A nanobody against a Rhodococcus antitoxin-like protein

The target is a Rhodococcus protein containing an antitoxin Xre/MbcA/ParS-like toxin-binding domain, and the sequence may cover only that domain. The binder is a nanobody with three binding loops, CDR1 to CDR3, numbered sequentially rather than by an antibody scheme.

Target: MLYPNHPDADLRLKALREKVSLIRLPRGLNWEYPAFQFDIAARAVIPIAAYANVDLKAETDPWGALAWWETPIRIAGAQTPLELLARGQLTTRLVDILTAMRRQAM

Starting nanobody: QVQLVESGGGLVQAGGSLRLSCAASGSISSINFTGWYRQAPGKERELVAAITRSGLYTYYADSVKGRFTISRDNAKNTVYLQMNSLKPEDTAVYYCAAGRGLSRMDYWGQGTQVTVSS

The two are predicted to dock like this:
């Protein structure tokens, strides 16, 4: 094993200052920021993750947004958006399709 | 359709421990959250703990943080609630629930009684 993948406080503060849409989960007096949203080496939020999180309303419904990220996609061979993100295969077009499908199911 | 079967409830002295299990079967690919609710007589049912499909993210009610641990074994399609340092206030029927959202639990078990004596 290698390095902890948790974004540091400076990266989290930068993202909040720039009003980037992020999932954050309450942990007592603090917040947990799921690490998949960040490129830790580049010290930046991953742009396609921020893009998807806007449509998912991640600030107000973080658990619903997480559910989307973990849901297998039938048309992508049961891969999840998280798996596609990790492979560099999650595009704005695919996010738009998937979030539109989610709204129709609601 | 999903079936949830709880086990592990019982009578225990204050300060003791119990481990609840919830085995899921059926069309579980549609489940994003599995968790435990509890209901004491005369009270509203409350969400105690929940865990995501991946097992990476968990929710706990403030009243149980530090004492209860939710976990899952995806090979067995089973979710566990380890309950330590039990208090009489934890006495309730505990229900396993599963669904697409943390506030949208579509499937429910029949419940298992947990009784904590002083």
């Amino acid at each position: 094993m290698l390095y902890p993948n948790h974004p540091d406080a400076d990266l989290r503060l930068k993202a909040l200052r720039e009003k980037v849409s992020l999932i954050r989960l309450p942990r007592g007096l603090n917040w947990e920021y799921p690490a998949f949203q960040f490129d830790i080496a580049a010290r930046a939020v991953i742009p396609i993750a921020a893009y998807a999180n806007v449509d998912l309303k991640a600030e107000t419904d973080p658990w619903g947004a997480l559910a989307w990220w973990e849901t297998p996609i039938r048309i992508a061979g049961a891969q999840t958006p998280l798996e596609l993100l990790a492979r560099g295969q999650l595009t704005t077009r695919l996010v738009d399709i998937l979030t539109a499908m989610r709204r129709q199911a609601m | 359709q999903v079936q949830l079967v709880e086990s592990g409830g019982g009578l225990v002295q204050a300060g003791g421990s119990l481990r609840l299990s919830c085995a899921a079967s059926g069309s579980i690919s549609s489940i994003n959250f599995t968790g435990w609710y509890r209901q004491a007589p005369g009270k509203e049912r409350e969400l105690v703990a929940a865990i995501t499909r991946s097992g990476l993210y968990t929710y706990y009610a403030d009243s149980v943080k530090g004492r209860f641990t939710i976990s899952r074994d995806n090979a067995k399609n089973t979710v566990y609630l380890q309950m330590n340092s039990l208090k009489p206030e934890d006495t309730a029927v505990y229900y396993c629930a599963a669904g697409r959202g943390l506030s949208r639990m579509d499937y429910w078990g029949q419940g298992t009684q947990v009784t904590v004596s002083s």

The starting site centres on the target's helical residues W63, L66, A67 and E70, flanked by T71 and P72 in a loop, L25, R27 and E32 in strands, and nearby P34. All structures and binding outcomes here come from prediction, not measurement. Each variant is made from, and compared with, the best design so far, called the working design.

1. F33W replaces a CDR1 phenylalanine that rests against target W63 and A67. The model says it greatly weakens the interface. No reliable pose emerges, possibly because the larger indole ring cannot fit against the helix.

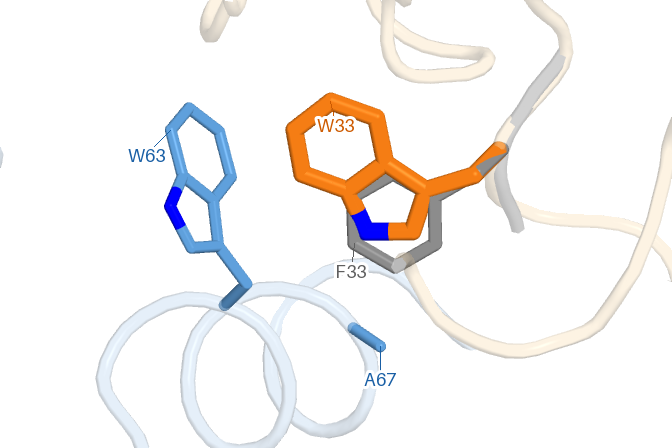
F33W near target W63 and A67, with the old side chain gray, the new one orange and target residues blue. Each close-up shows one of several predicted models, with close polar atoms joined by dashes; the description keeps to bonds found in a majority of the models.

2. Y59K replaces a CDR2 tyrosine lying against target W63. This variant is predicted to bind better and becomes the working design. K59 still lies against W63, while binder Y57 loses its contact with target E32. These contacts do not explain the gain.

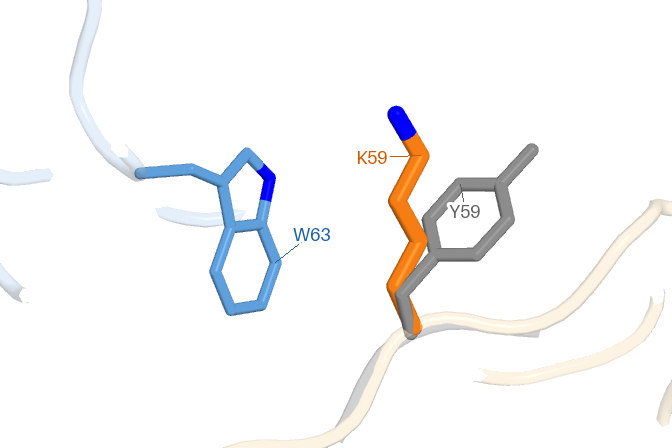
Y59K beside target W63.

3. F33Y adds a hydroxyl to the CDR1 ring that meets target W63 and A67. With it, the modelled complex is far weaker and has no dependable pose. As with tryptophan, a larger, more polar ring may suit this spot poorly.

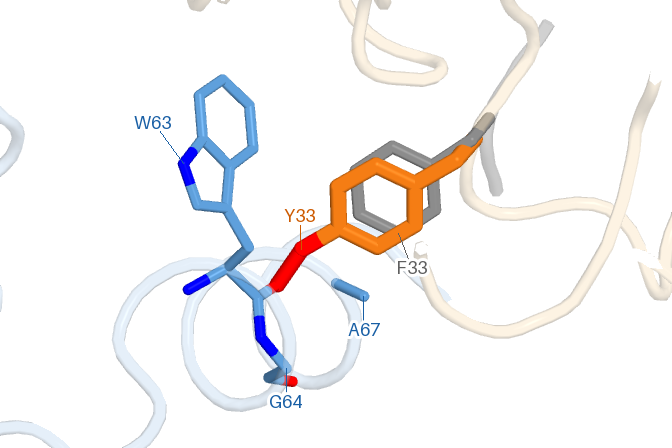
F33Y with target W63, G64 and A67.

4. R53Y+K59W+L102Y introduces three aromatics. In CDR2, R53 hydrogen-bonds to target E70 and touches P72, while K59 and CDR3's L102 both contact target W63. Swapped into the working design, the set severely impairs predicted binding. The placement is uncertain, and although crowding is plausible, no single replacement can be blamed.

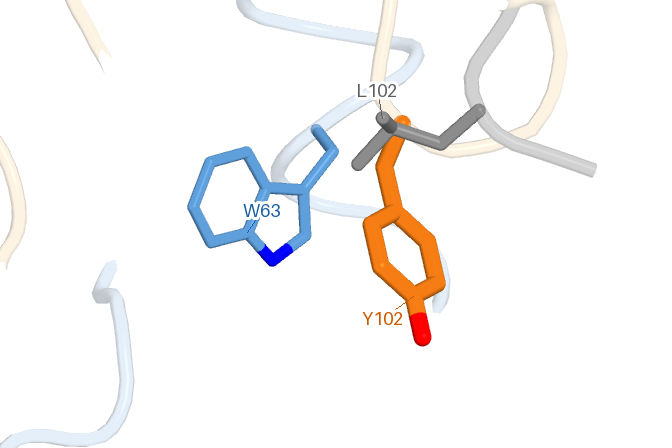
L102Y beside target W63.

5. K59V puts a short, branched side chain in place of the lysine against target W63. The model indicates a much weaker interface, with no trustworthy pose. Valine has neither the reach nor the polar tip of lysine or tyrosine, which may be the problem.

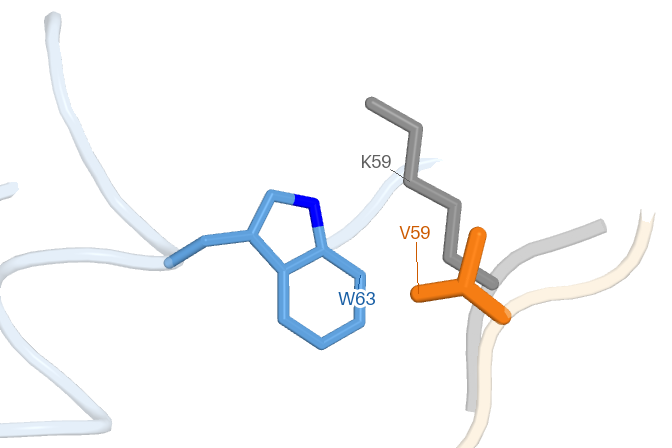
K59V beside target W63.

6. S54G+T58L+K59N alters CDR2, where S54 hydrogen-bonds to target E70 through backbone and side chain, T58 grazes R27 and W63, and K59 contacts W63. The variant is expected to bind far worse, and the model cannot place it reliably. Losing the serine hydroxyl could contribute, but its effect is not isolated.

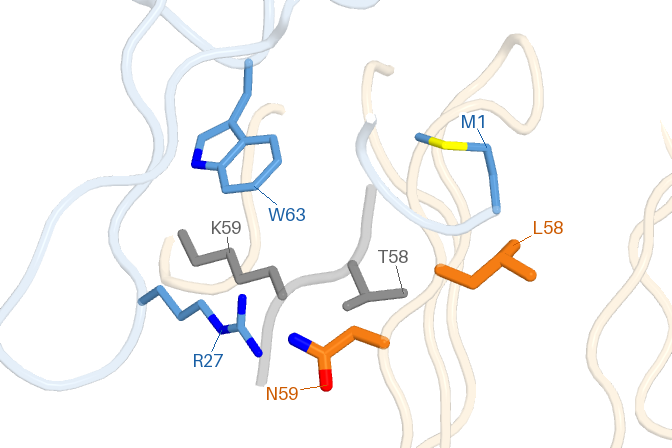
T58L and K59N with target M1, R27 and W63.

7. T52G removes a CDR2 side chain that sits against target W63. With this replacement, the predicted complex is far tighter, and it becomes the working design. G52 only brushes target E70, but the pose shifts. Binder F33 trades W63 for L66 and E70, binder N32 trades A67 for E70, and binder Y57 leaves L25. The likely benefit is room, or backbone freedom, for the loops to settle differently on the helix.

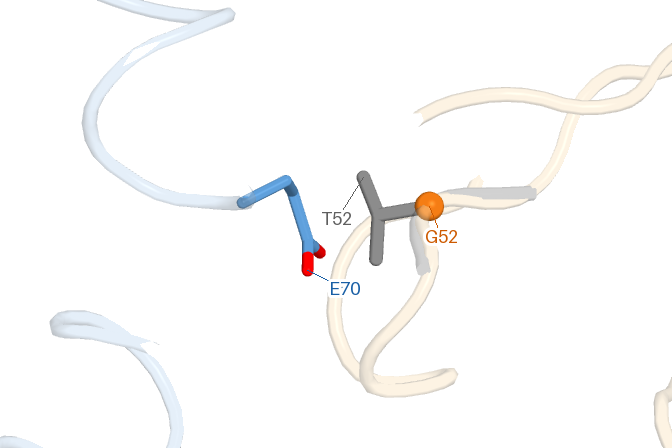
T52G near target E70, with the old binder overlaid on the new pose.

8. K59S+L102I+S103L spans CDR2 and CDR3. In the current pose, K59 forms a salt bridge with target E32 but sits near the like-charged R27, and L102 and S103 contact target W63. Predicted binding is essentially unchanged, so the working design stays. S59 hydrogen-bonds to R27 and E32, and I102 and L103 retain W63. Binder Y57 gains a hydrogen bond to R27 and contact with E32. The framework loses Y60's backbone hydrogen bond and D62's salt bridge to R27, but also K65's unfavorable closeness to it. Gains and losses may cancel.

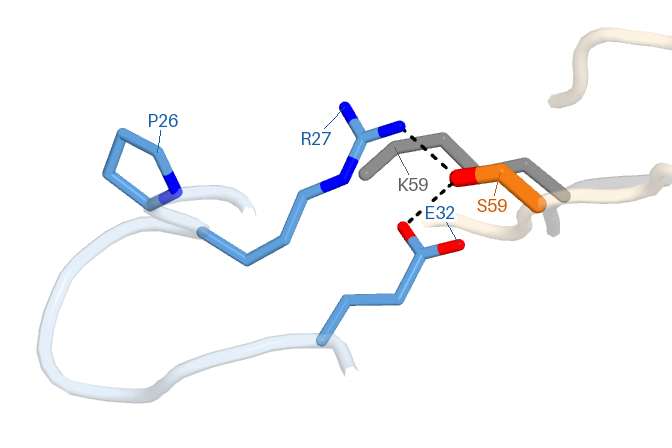
K59S with target P26, R27 and E32.

9. N32F+G52D+R53L changes residues around target E70. CDR1's N32 touches E70 and hydrogen-bonds to T71, G52 skims E70, and R53 bonds to it through the backbone while contacting P72 and T80. The model reports a drastically weaker interface and no reliable pose. An aspartate near E70 could be repelled, though the other replacements may matter as much.

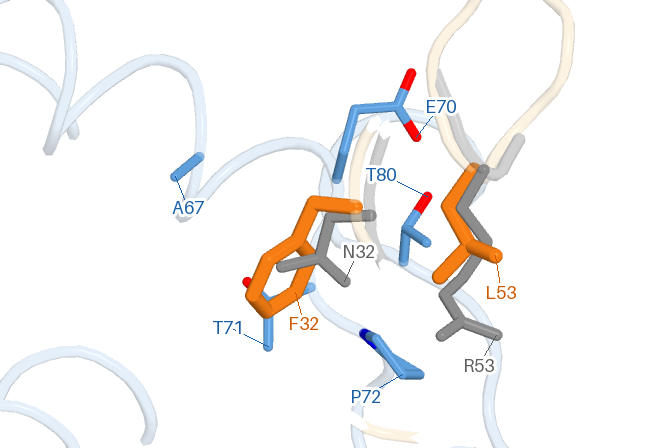
N32F and R53L with target A67, E70, T71, P72 and T80.

10. F33I+S54N+G101D touches every loop. F33 lies against target L66, A67 and E70, S54 hydrogen-bonds to E70 and touches E83, and G101 just reaches A67. The variant is predicted to bind far worse, with its placement unresolved. Losing the ring, enlarging the serine or adding a charge by the helix could each be responsible.

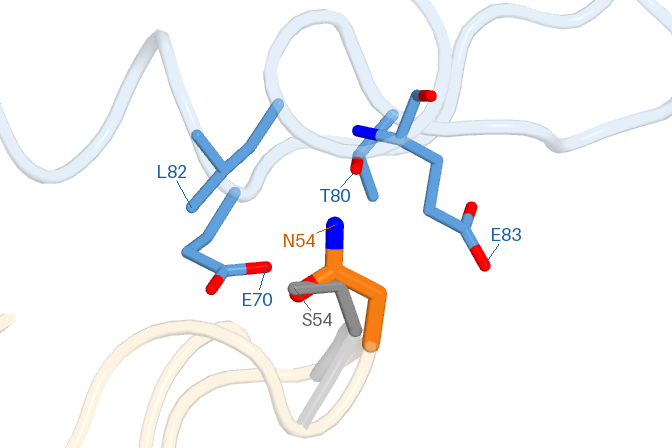
S54N with target E70, T80, L82 and E83.

11. K59R+S103Q+R104K replaces the lysine paired with target E32, the serine against target W63, and a CDR3 arginine with no lasting target contact. The modelled complex is tighter, and all three replacements enter the working design. R59 keeps the salt bridge, lies against E32 and hydrogen-bonds to the backbone of target P26. Binder Y57 also gains contact with E32. Q103 stays on W63, and K104 makes no lasting contact. Arginine's broad, hydrogen-bonding tip is a plausible source of the gain, but it is not tested alone.

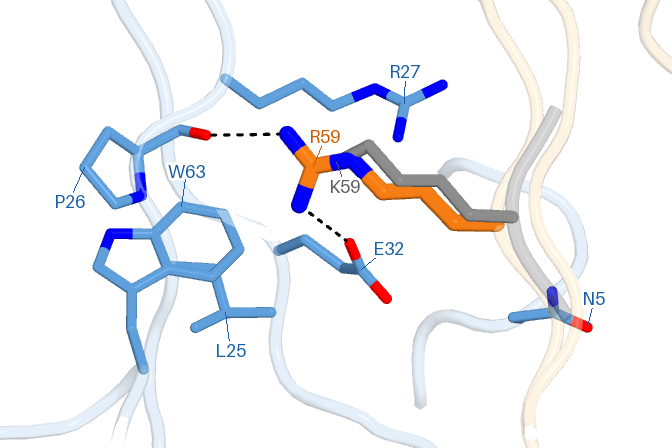
K59R with target L25, P26, R27, E32 and W63.

12. S54K replaces the serine that hydrogen-bonds to target E70 and touches E83. In the working design, this change sharply impairs predicted binding and leaves no credible pose. Although lysine complements both glutamates in charge, the site probably needs a small hydrogen-bonding side chain.

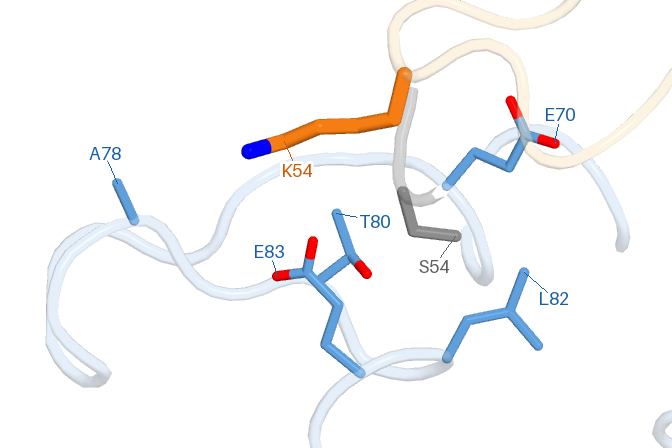
S54K with target E70, T80, L82 and E83.

13. N32Y replaces the CDR1 asparagine that touches target E70 and T71 and hydrogen-bonds to T71. The model says the interface is greatly weakened, and finds no dependable pose. A bulky ring probably cannot reproduce the compact amide's bond to this loop.

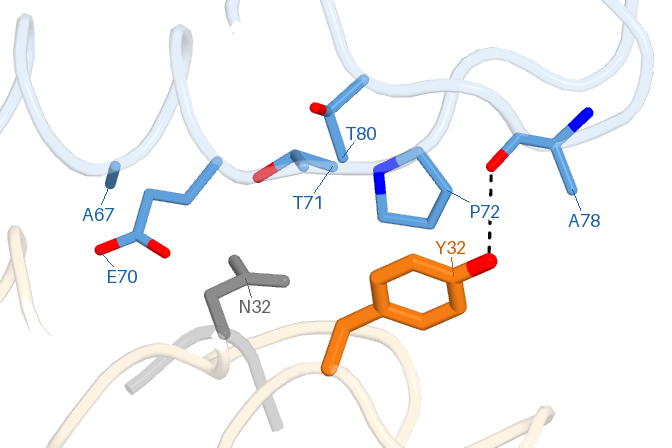
N32Y with target A67, E70, T71 and P72.

14. F33Y+R53K+L102V alters F33, against target L66, A67 and E70; R53, on E70, P72 and T80; and L102, on W63 and L66. Binding is predicted to be far worse. In a shifted pose, Y33 touches W63 and hydrogen-bonds to the backbone of W63 and A67, K53 has no lasting contact, and V102 keeps only W63. Binder N32 loses its bond to T71, and binder S54 rearranges its bonds to E70. The new hydrogen bonds apparently do not repay these losses, consistent with F33Y alone.

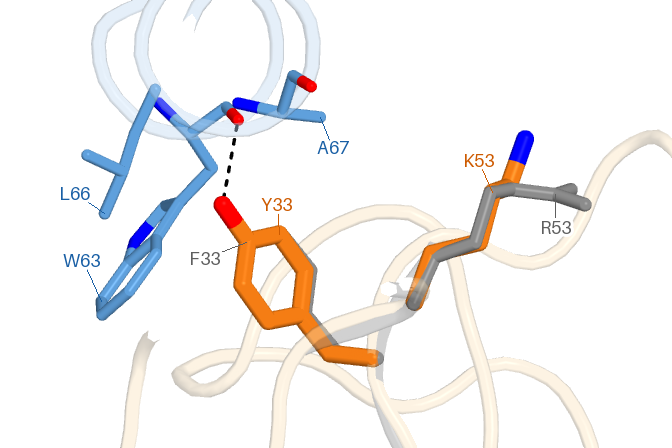
F33Y and R53K with target W63, L66 and A67, the old binder overlaid on the new pose.

15. F33I+R100Y+L102W replaces F33 on the target helix, CDR3's R100, which grazes target A67, and L102, against W63 and L66. The computed complex is far weaker and adopts a different pose. Y100 contacts target F36, L82 and A86 and hydrogen-bonds to the L82 backbone, but I33 loses steady contact and W102 only brushes E83. The new patch seems a poor substitute for the hold on the helix.

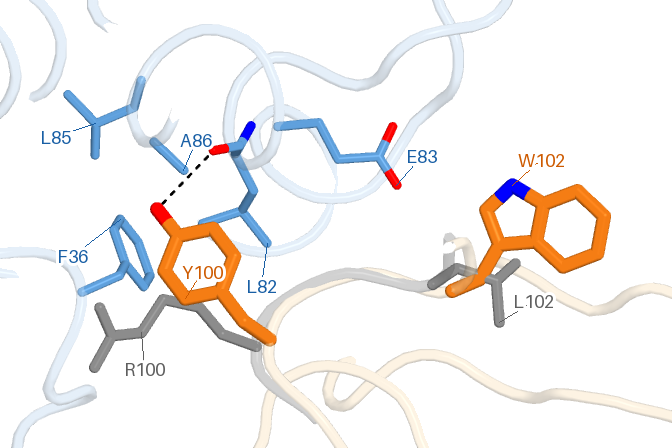
L102W and R100Y with target F36, L82, E83 and A86, the old binder overlaid on the new pose.

16. L102M replaces the CDR3 leucine against target W63 and L66. The change leaves predicted binding about the same, and the working design stays. M102 keeps W63 but loses L66, suggesting that a flexible hydrophobic side chain on W63 suffices.

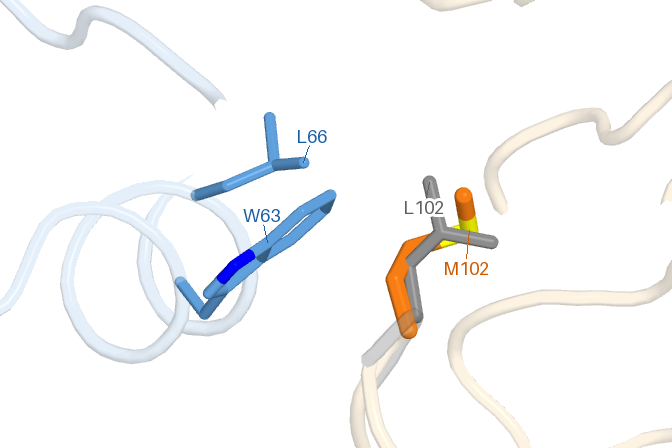
L102M with target W63 and L66.

The best design is variant 11, which carries T52G+Y59R+S103Q+R104K relative to the start. It is predicted to bind far better than the starting nanobody, with a confidently modelled interface.

Final nanobody: QVQLVESGGGLVQAGGSLRLSCAASGSISSINFTGWYRQAPGKERELVAAIGRSGLYTRYADSVKGRFTISRDNAKNTVYLQMNSLKPEDTAVYYCAAGRGLQKMDYWGQGTQVTVSS

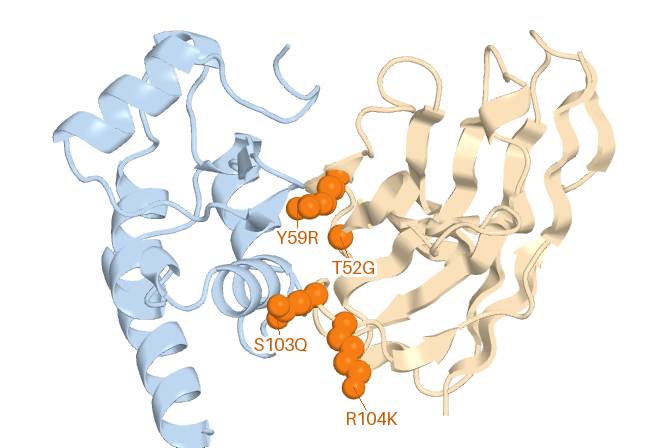
The final complex, with the target pale blue, the binder pale orange and side chains that differ from the start as orange spheres.

The predictions favor a close fit around target L66, A67 and E70, with glycine at binder position 52, phenylalanine at 33, a compact amide at 32 bonding to target T71, and serine at 54 bonding to E70. Binder R53 adds a backbone bond to E70 and contacts P72 and T80, although it is never varied alone.

Near the target's strands, they favor a long, positive side chain at binder position 59 paired with E32, though serine is tolerated in one combination. Binder Y57 meets target E32, P34, F36 and L66, binder L56 covers L82 and E83, and framework Y60 and D62 hold R27, but none of these binder residues is varied. Target W63 is covered by binder positions 102 and 103, with leucine or methionine serving at 102.

The predictions argue against larger rings at binder position 33, tyrosine at 32, lysine at 54 and valine at 59, and against trading the hold on the helix for new contacts elsewhere.